Designing a minibinder against thioredoxin

The target, thioredoxin: MAIVKATDQSFSAETSEGVVLADFWAPWCGPCKMIAPVLEELDQEMGDKLKIVKIDVDENQETAGKYGVMSIPTLLVLKDGEVVETSVGFKPKEALQELVNKHL

The starting binder, 71 residues long: SRRERMRRLRRRLYEAFREVFEENNEEFLRENPDFDIDEHVDALTRRIYDYAVEEKGDDEAEEFLEELLNQ

Backbone model:
Amino acid sequence: MAIVKATDQSFSAETSEGVVLADFWAPWCGPCKMIAPVLEELDQEMGDKLKIVKIDVDENQETAGKYGVMSIPTLLVLKDGEVVETSVGFKPKEALQELVNKHL
Amino acid sequence: SRRERMRRLRRRLYEAFREVFEENNEEFLRENPDFDIDEHVDALTRRIYDYAVEEKGDDEAEEFLEELLNQ
């Protein structure tokens, strides 16, 4: 499943079903860039078990505010539209996979 | 005044964003000692603050920022 780009208008719909890992990032954010290859690996390894959504807070401030994002990178695990995990700061693949596996 | 309250909110936003970043990126900062944390935090602060000021009404801008800071 390809990684999905979300916006203030599409985030709710893109994260409403199943287990979703949502990445709040910005182009100027150095540590956010380190997560990009981690997300590509997770996407390849988890297949249809996990949907990955990326949202650029530089263009989508309403969603960042709604979910209380106080720092980037921040990743949320959502299950059927409900936030079930919050991961602030850079984390390696194994840490993110563990958080996601709790809710599969 | 509203202007003074909004300036205080912007300063509080910066301080909160900096604290959260420092607390959650300790390894990154250790590995990247030349990282300009002030520039990073200011970029996020400016985008959130400018969005509130430019896209919401006066009362709604203040409420938006206060709700974010109370999380």

The site includes a largely nonpolar patch from target W28 to M34, a polar stretch around target D58, Q61 and E62, and the loops carrying target M70 and F90. The binder meets this surface with three helices. All structures and binding effects described here come from computation, not from measurement. Each step edits the running best, and edits always refer to binder positions.

The first step is N24E, at a helix 1 asparagine that rests against target V88. Applied to this binder, it is predicted to be highly detrimental to binding. No reliable pose emerges, so new contacts cannot be read. A charge may be costly beside a nonpolar valine.

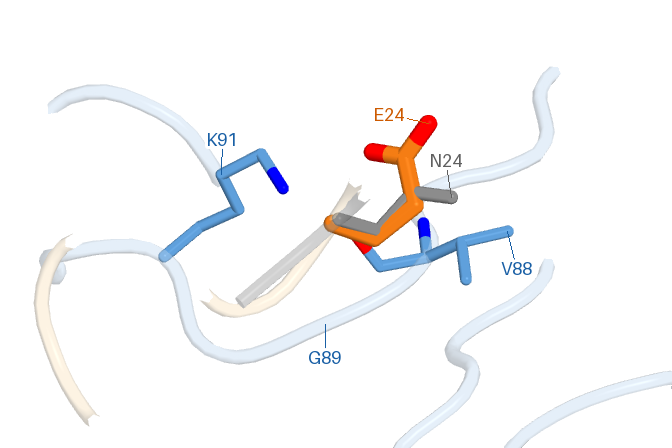
N24E near target V88, G89 and K91, with the old side chain gray, the new one orange and target residues blue. These views use one predicted model apiece and draw its polar contacts as dashes; some don't hold up in repeat predictions, and the text doesn't count them.

Next comes F17R/R47F. F17 in helix 1 touches target M70, and R47 in helix 2 forms a salt bridge with target D58. Predicted binding goes down. The pose shifts, with R17 hydrogen bonding to the backbone of target M70 and F47 lying against target V57 and Q61. Trading a nonpolar ring for a charge beside methionine may be the cost, but the two edits are not separated.

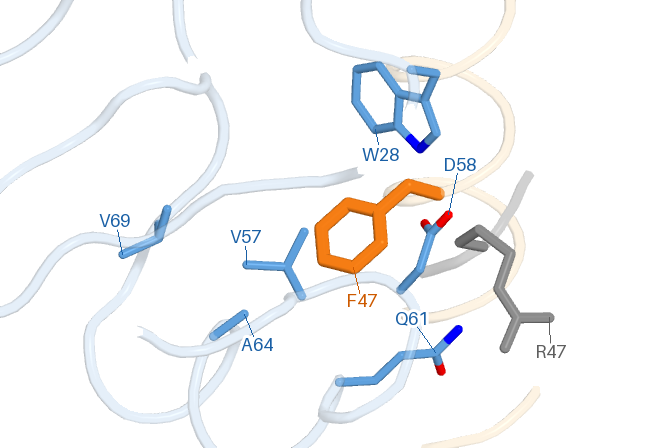
R47F with target W28, V57, D58, Q61, A64 and V69.

A43K lengthens a helix 2 residue that sits against target W28. Relative to the running best, the variant improves predicted binding, and it is carried forward. K43 touches the same tryptophan. Its longer chain might cover the ring better, though the contacts alone do not explain the gain.

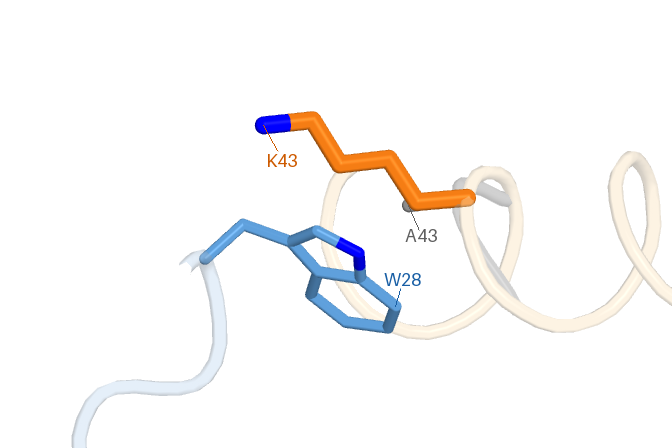
A43K beside target W28.

N24I/N25A changes two helix 1 neighbors: N24 meets target V88, and N25 hydrogen bonds to the backbone of target F90. The pair is predicted to be very harmful to binding. The binder can no longer be placed with confidence. Alanine cannot make the side-chain hydrogen bond, and branched isoleucine may fit poorly, so either could be responsible.

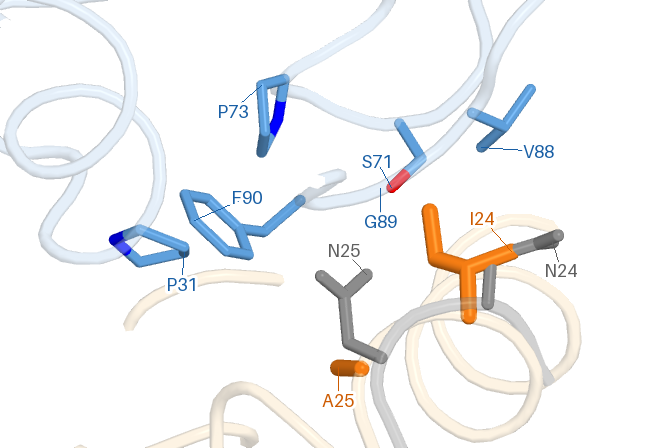
N24I/N25A laid onto the earlier pose, with target P31, S71, P73, V88, G89 and F90.

N25W/L44F replaces that same hydrogen-bonding asparagine along with L44, which contacts target W28 and S71 from helix 2. Modelled binding goes down sharply. The pose is uncertain. Both side chains grow, so crowding is plausible, as is a penalty for removing the amide that bonds to target F90.

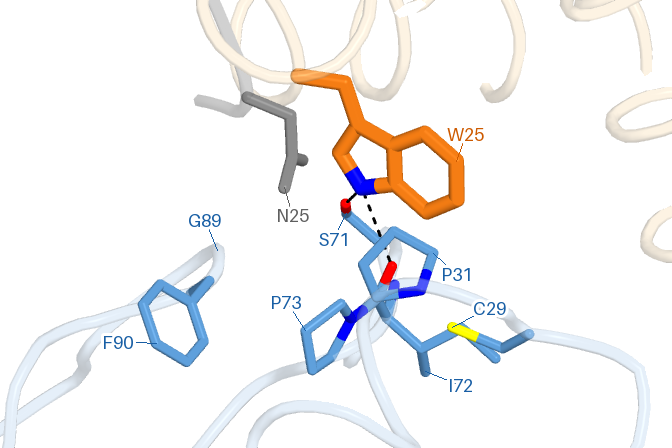
N25W with target C29, P31, S71, I72, P73, G89 and F90.

F17L exchanges the helix 1 ring lying on target M70 for an aliphatic side chain. What this does to predicted binding is reduce it greatly. No dependable pose is found. Leucine is also hydrophobic, which suggests that shape matters here as well as nonpolar character.

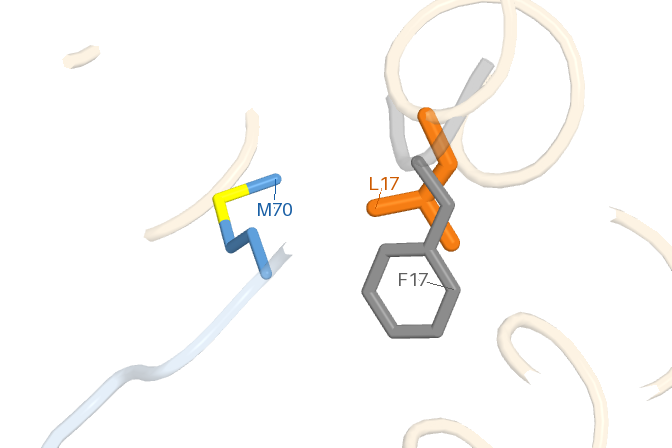
F17L beside target M70.

K43P puts proline in place of the lysine against target W28. In this binder, it is predicted to be strongly detrimental. P43 still touches the tryptophan, but neighboring L44 loses target S71. Proline lacks the backbone NH used in helical hydrogen bonding and probably distorts helix 2.

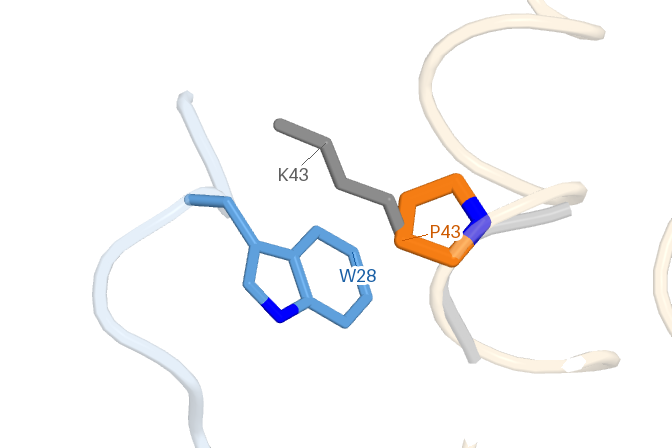
K43P beside target W28.

F35Y adds a hydroxyl to a ring that touches target P31 from the loop between helices 1 and 2. Computed binding goes up, and the edit joins A43K in the running best. Y35 now lies against target G30 and hydrogen bonds to its backbone. That bond likely supplies the gain, even though binder Y51 loses its hydrogen bond, and binder K56 its salt bridge, to target E62.

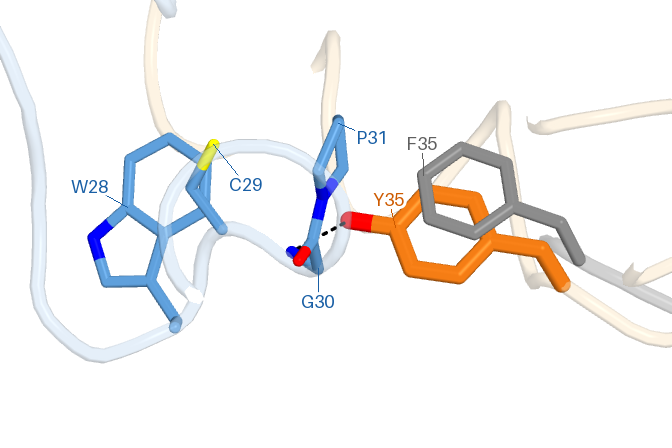
F35Y with target W28, C29, G30 and P31.

L44F now comes alone, at a helix 2 leucine that in the running best touches target S71. It does essentially nothing to predicted binding and is not kept. F44 reaches target W28, V57, V69, M70, S71 and I72, so wider contact need not mean a better design. Its tolerance here points to N25W as the likelier problem in the earlier pair.

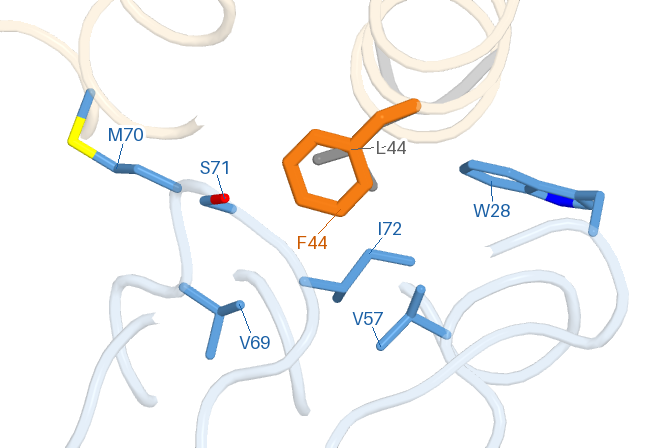
L44F among target W28, V57, V69, M70, S71 and I72.

K43W/R47Y places aromatics in helix 2 where K43 meets target W28 and R47 pairs with target D58. Together they are predicted to be very detrimental to binding. W43 stays on target W28, and Y47 hydrogen bonds to target D58 and touches target Q61, which binder I48 loses. The bulky rings may disturb how the helix sits, although neither is tested alone.

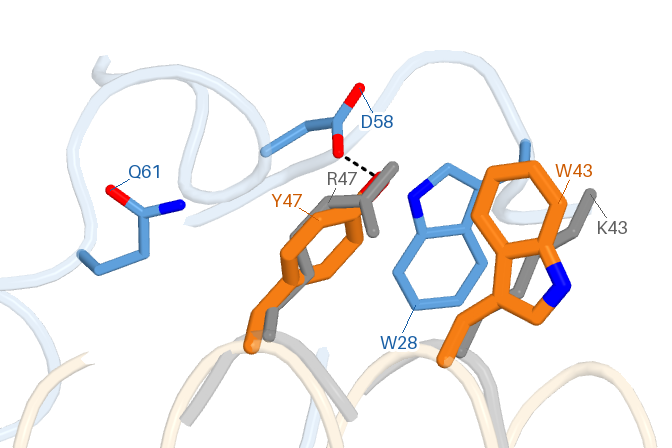
K43W/R47Y with target W28, D58 and Q61.

Y51K replaces the helix 2 tyrosine lying across target Q61 and E62. Expected binding falls steeply. K51 retains only target Q61, which binder R47 gains and binder I48 loses, while binder E55 comes near the like charge of target E62. Lost ring packing and this repulsion may both contribute. A lysine placed near a glutamate does not necessarily form a salt bridge.

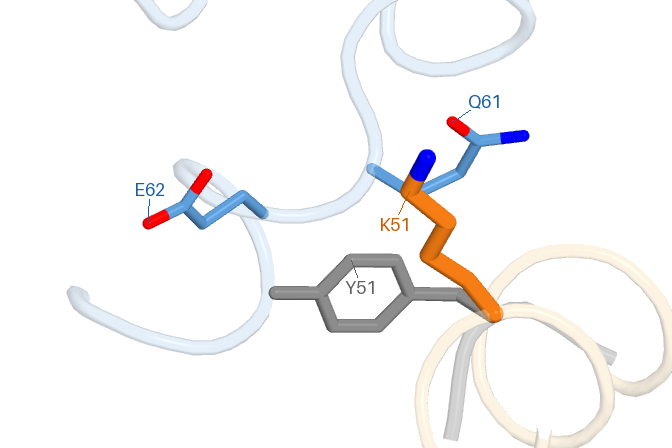
Y51K with target Q61 and E62.

Y35T shortens the loop residue that touches target G30 and bonds to its backbone. Relative to the running best, this greatly reduces predicted binding. T35 makes no lasting contact with the target. Threonine has a hydroxyl too, but apparently lacks the reach that the ring provides.

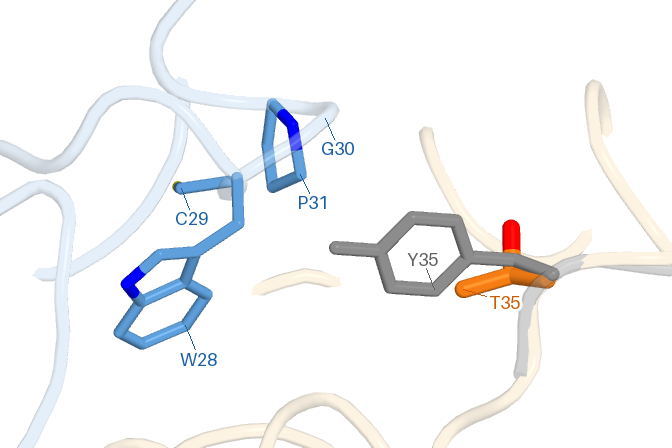
Y35T with target W28, C29, G30 and P31.

L68D changes a helix 3 leucine resting on target G68 and M70. The edit is predicted to be severely detrimental to binding. D68 only grazes that region, and binder Q71 loses a hydrogen bond to the backbone of target G68, although binder V20 gains target M70. A short, charged side chain is probably a poor cover for this nonpolar surface.

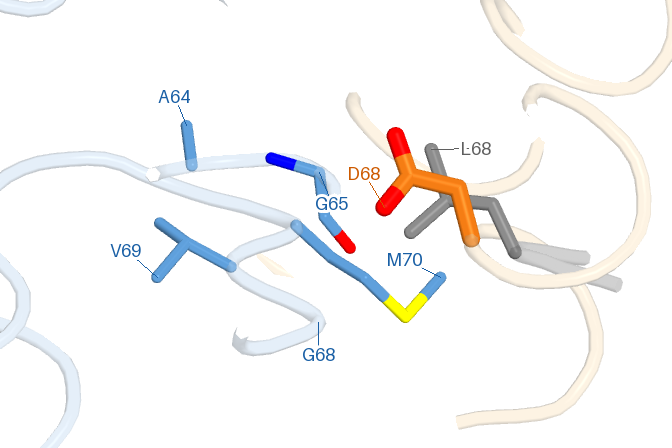
L68D with target A64, G65, G68, V69 and M70.

F17I/K43R alters the residues on target M70 and W28, respectively. Predicted binding stays about level, and the running best is retained. I17 hardly reaches target M70, R43 keeps target W28, and contact with target Q61 passes from binder I48 to R47. A ring at position 17 thus seems dispensable, at least alongside R43. The contacts do not explain why this pair fares so differently from F17L.

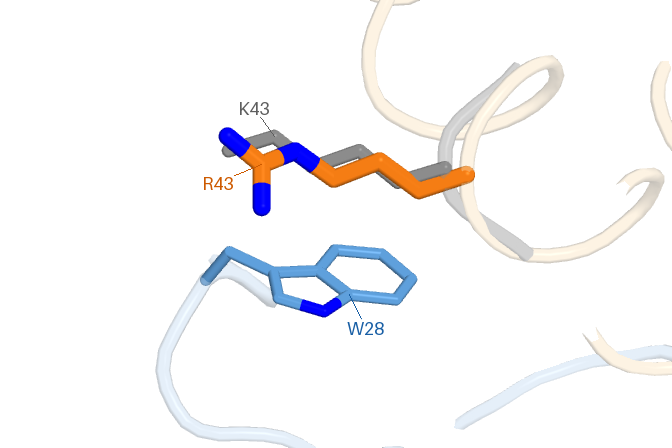
K43R beside target W28.

F21S/Y35H changes the helix 1 ring on target P31 and the loop tyrosine bonded to target G30. The variant reduces modelled binding by a wide margin. S21 merely brushes target M70 and S71, and H35 scarcely meets target G30. Helix 1 contacts also rearrange, with N25 switching its hydrogen bond from the backbone of target F90 to that of target I72. Weaker coverage of target G30 and P31 is a likely cause, and either edit could contribute.

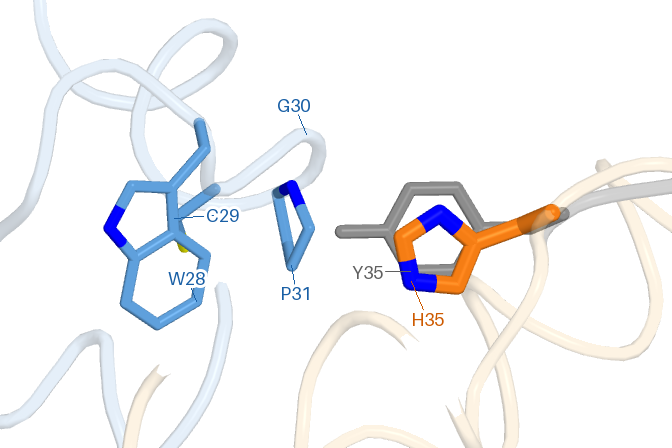
Y35H with target W28, C29, G30 and P31.

I48H replaces the helix 2 isoleucine against target Q61. Applied to this binder, it is predicted to be detrimental. H48 still meets target Q61, and the bonds to target E62 return, but helix 3 residues F64 and L68 lose target G65 and G68, respectively, and binder Q71 loses its hydrogen bond. Histidine may unsettle the way the neighboring helix lies on the target.

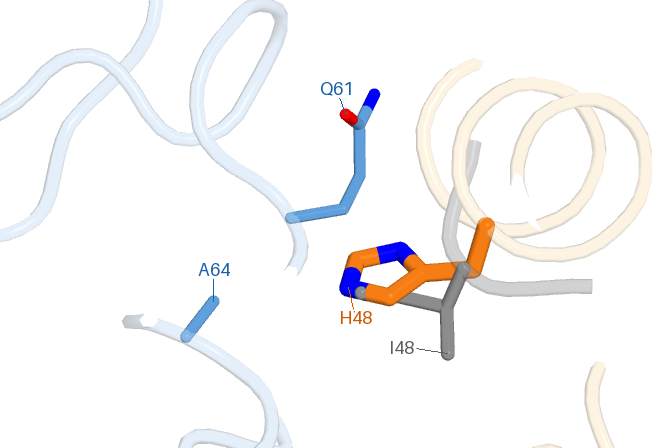
I48H with target Q61 and A64.

R47A/D50N removes opposite charges from helix 2. R47 forms the salt bridge with target D58, while D50 has no consistent target contact. Predicted binding goes up, and both edits are carried forward. A47 only skims target D58 and Q61, and N50 stays off the interface, but binder Y51 and K56 regain their bonds to target E62 and binder V20 meets target M70. The binder may settle better overall, though the credit cannot be divided between the edits.

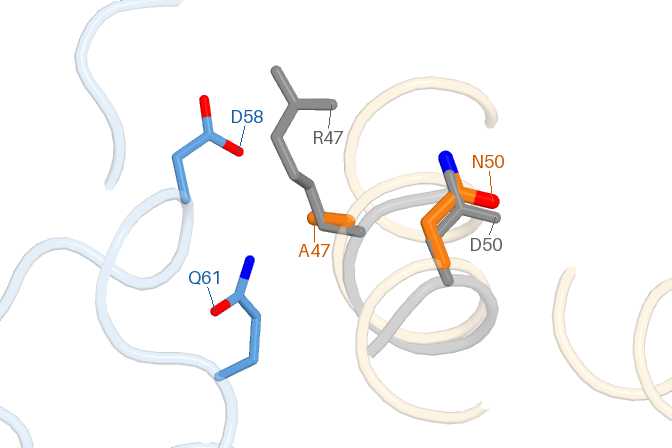
R47A/D50N with target D58 and Q61.

K43A returns the helix 2 residue on target W28 to its starting identity. This leaves predicted binding essentially unchanged, so K43 stays. Alanine touches the same tryptophan. The earlier advantage of lysine seems to depend on the surrounding sequence, which has since changed.

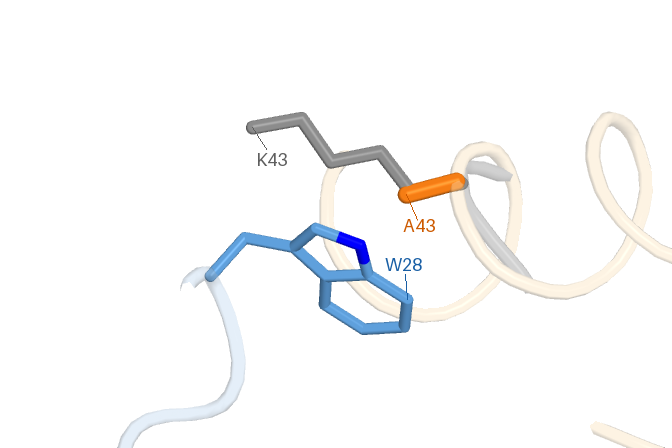
K43A beside target W28.

H40F swaps the helix 2 histidine against target W28 and C29 for a nonpolar ring. It is predicted to be highly detrimental to binding. No trustworthy pose remains to interpret. The smaller size or the polarity of histidine may be what suits this spot.

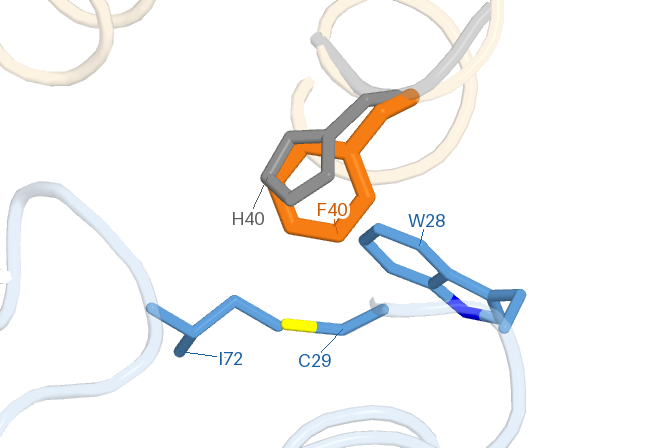
H40F laid onto the earlier pose, with target W28, C29 and I72.

The overall best design carries F35Y/A43K/R47A/D50N and is predicted to bind far better than the start.

Its sequence: SRRERMRRLRRRLYEAFREVFEENNEEFLRENPDYDIDEHVDKLTRAIYNYAVEEKGDDEAEEFLEELLNQ

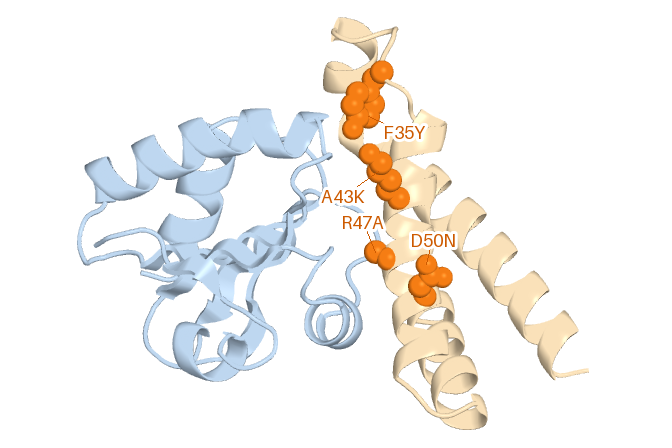
The final complex, with the target pale blue, the binder pale orange and side chains that differ from the start as orange spheres.

The predictions favor a binder that covers the patch from target W28 to M34 with rings: F21 and F28 on target P31, H40 against target W28 and C29, and a tyrosine at position 35 that reaches the backbone of target G30. Around target M70 they favor nonpolar side chains, here F17, V20 and L68. They also favor keeping asparagine at binder position 24, beside target V88, and probably at 25, where it bonds to the backbone of target F90, although N25 is only ever changed in pairs.

On the polar side, the favored arrangement has binder I48 and Y51 against target Q61, with Y51 and K56 bonding to target E62. The salt bridge to target D58 is dispensable, at least when A47 comes with N50. Binder position 43 accepts lysine or alanine, and position 44 leucine or phenylalanine.

The predictions argue against acidic residues at binder positions 24 and 68, proline at 43, a short side chain at 35, histidine at 48 and lysine at 51. Even edits that look conservative, such as F17L and H40F, can carry a large predicted cost.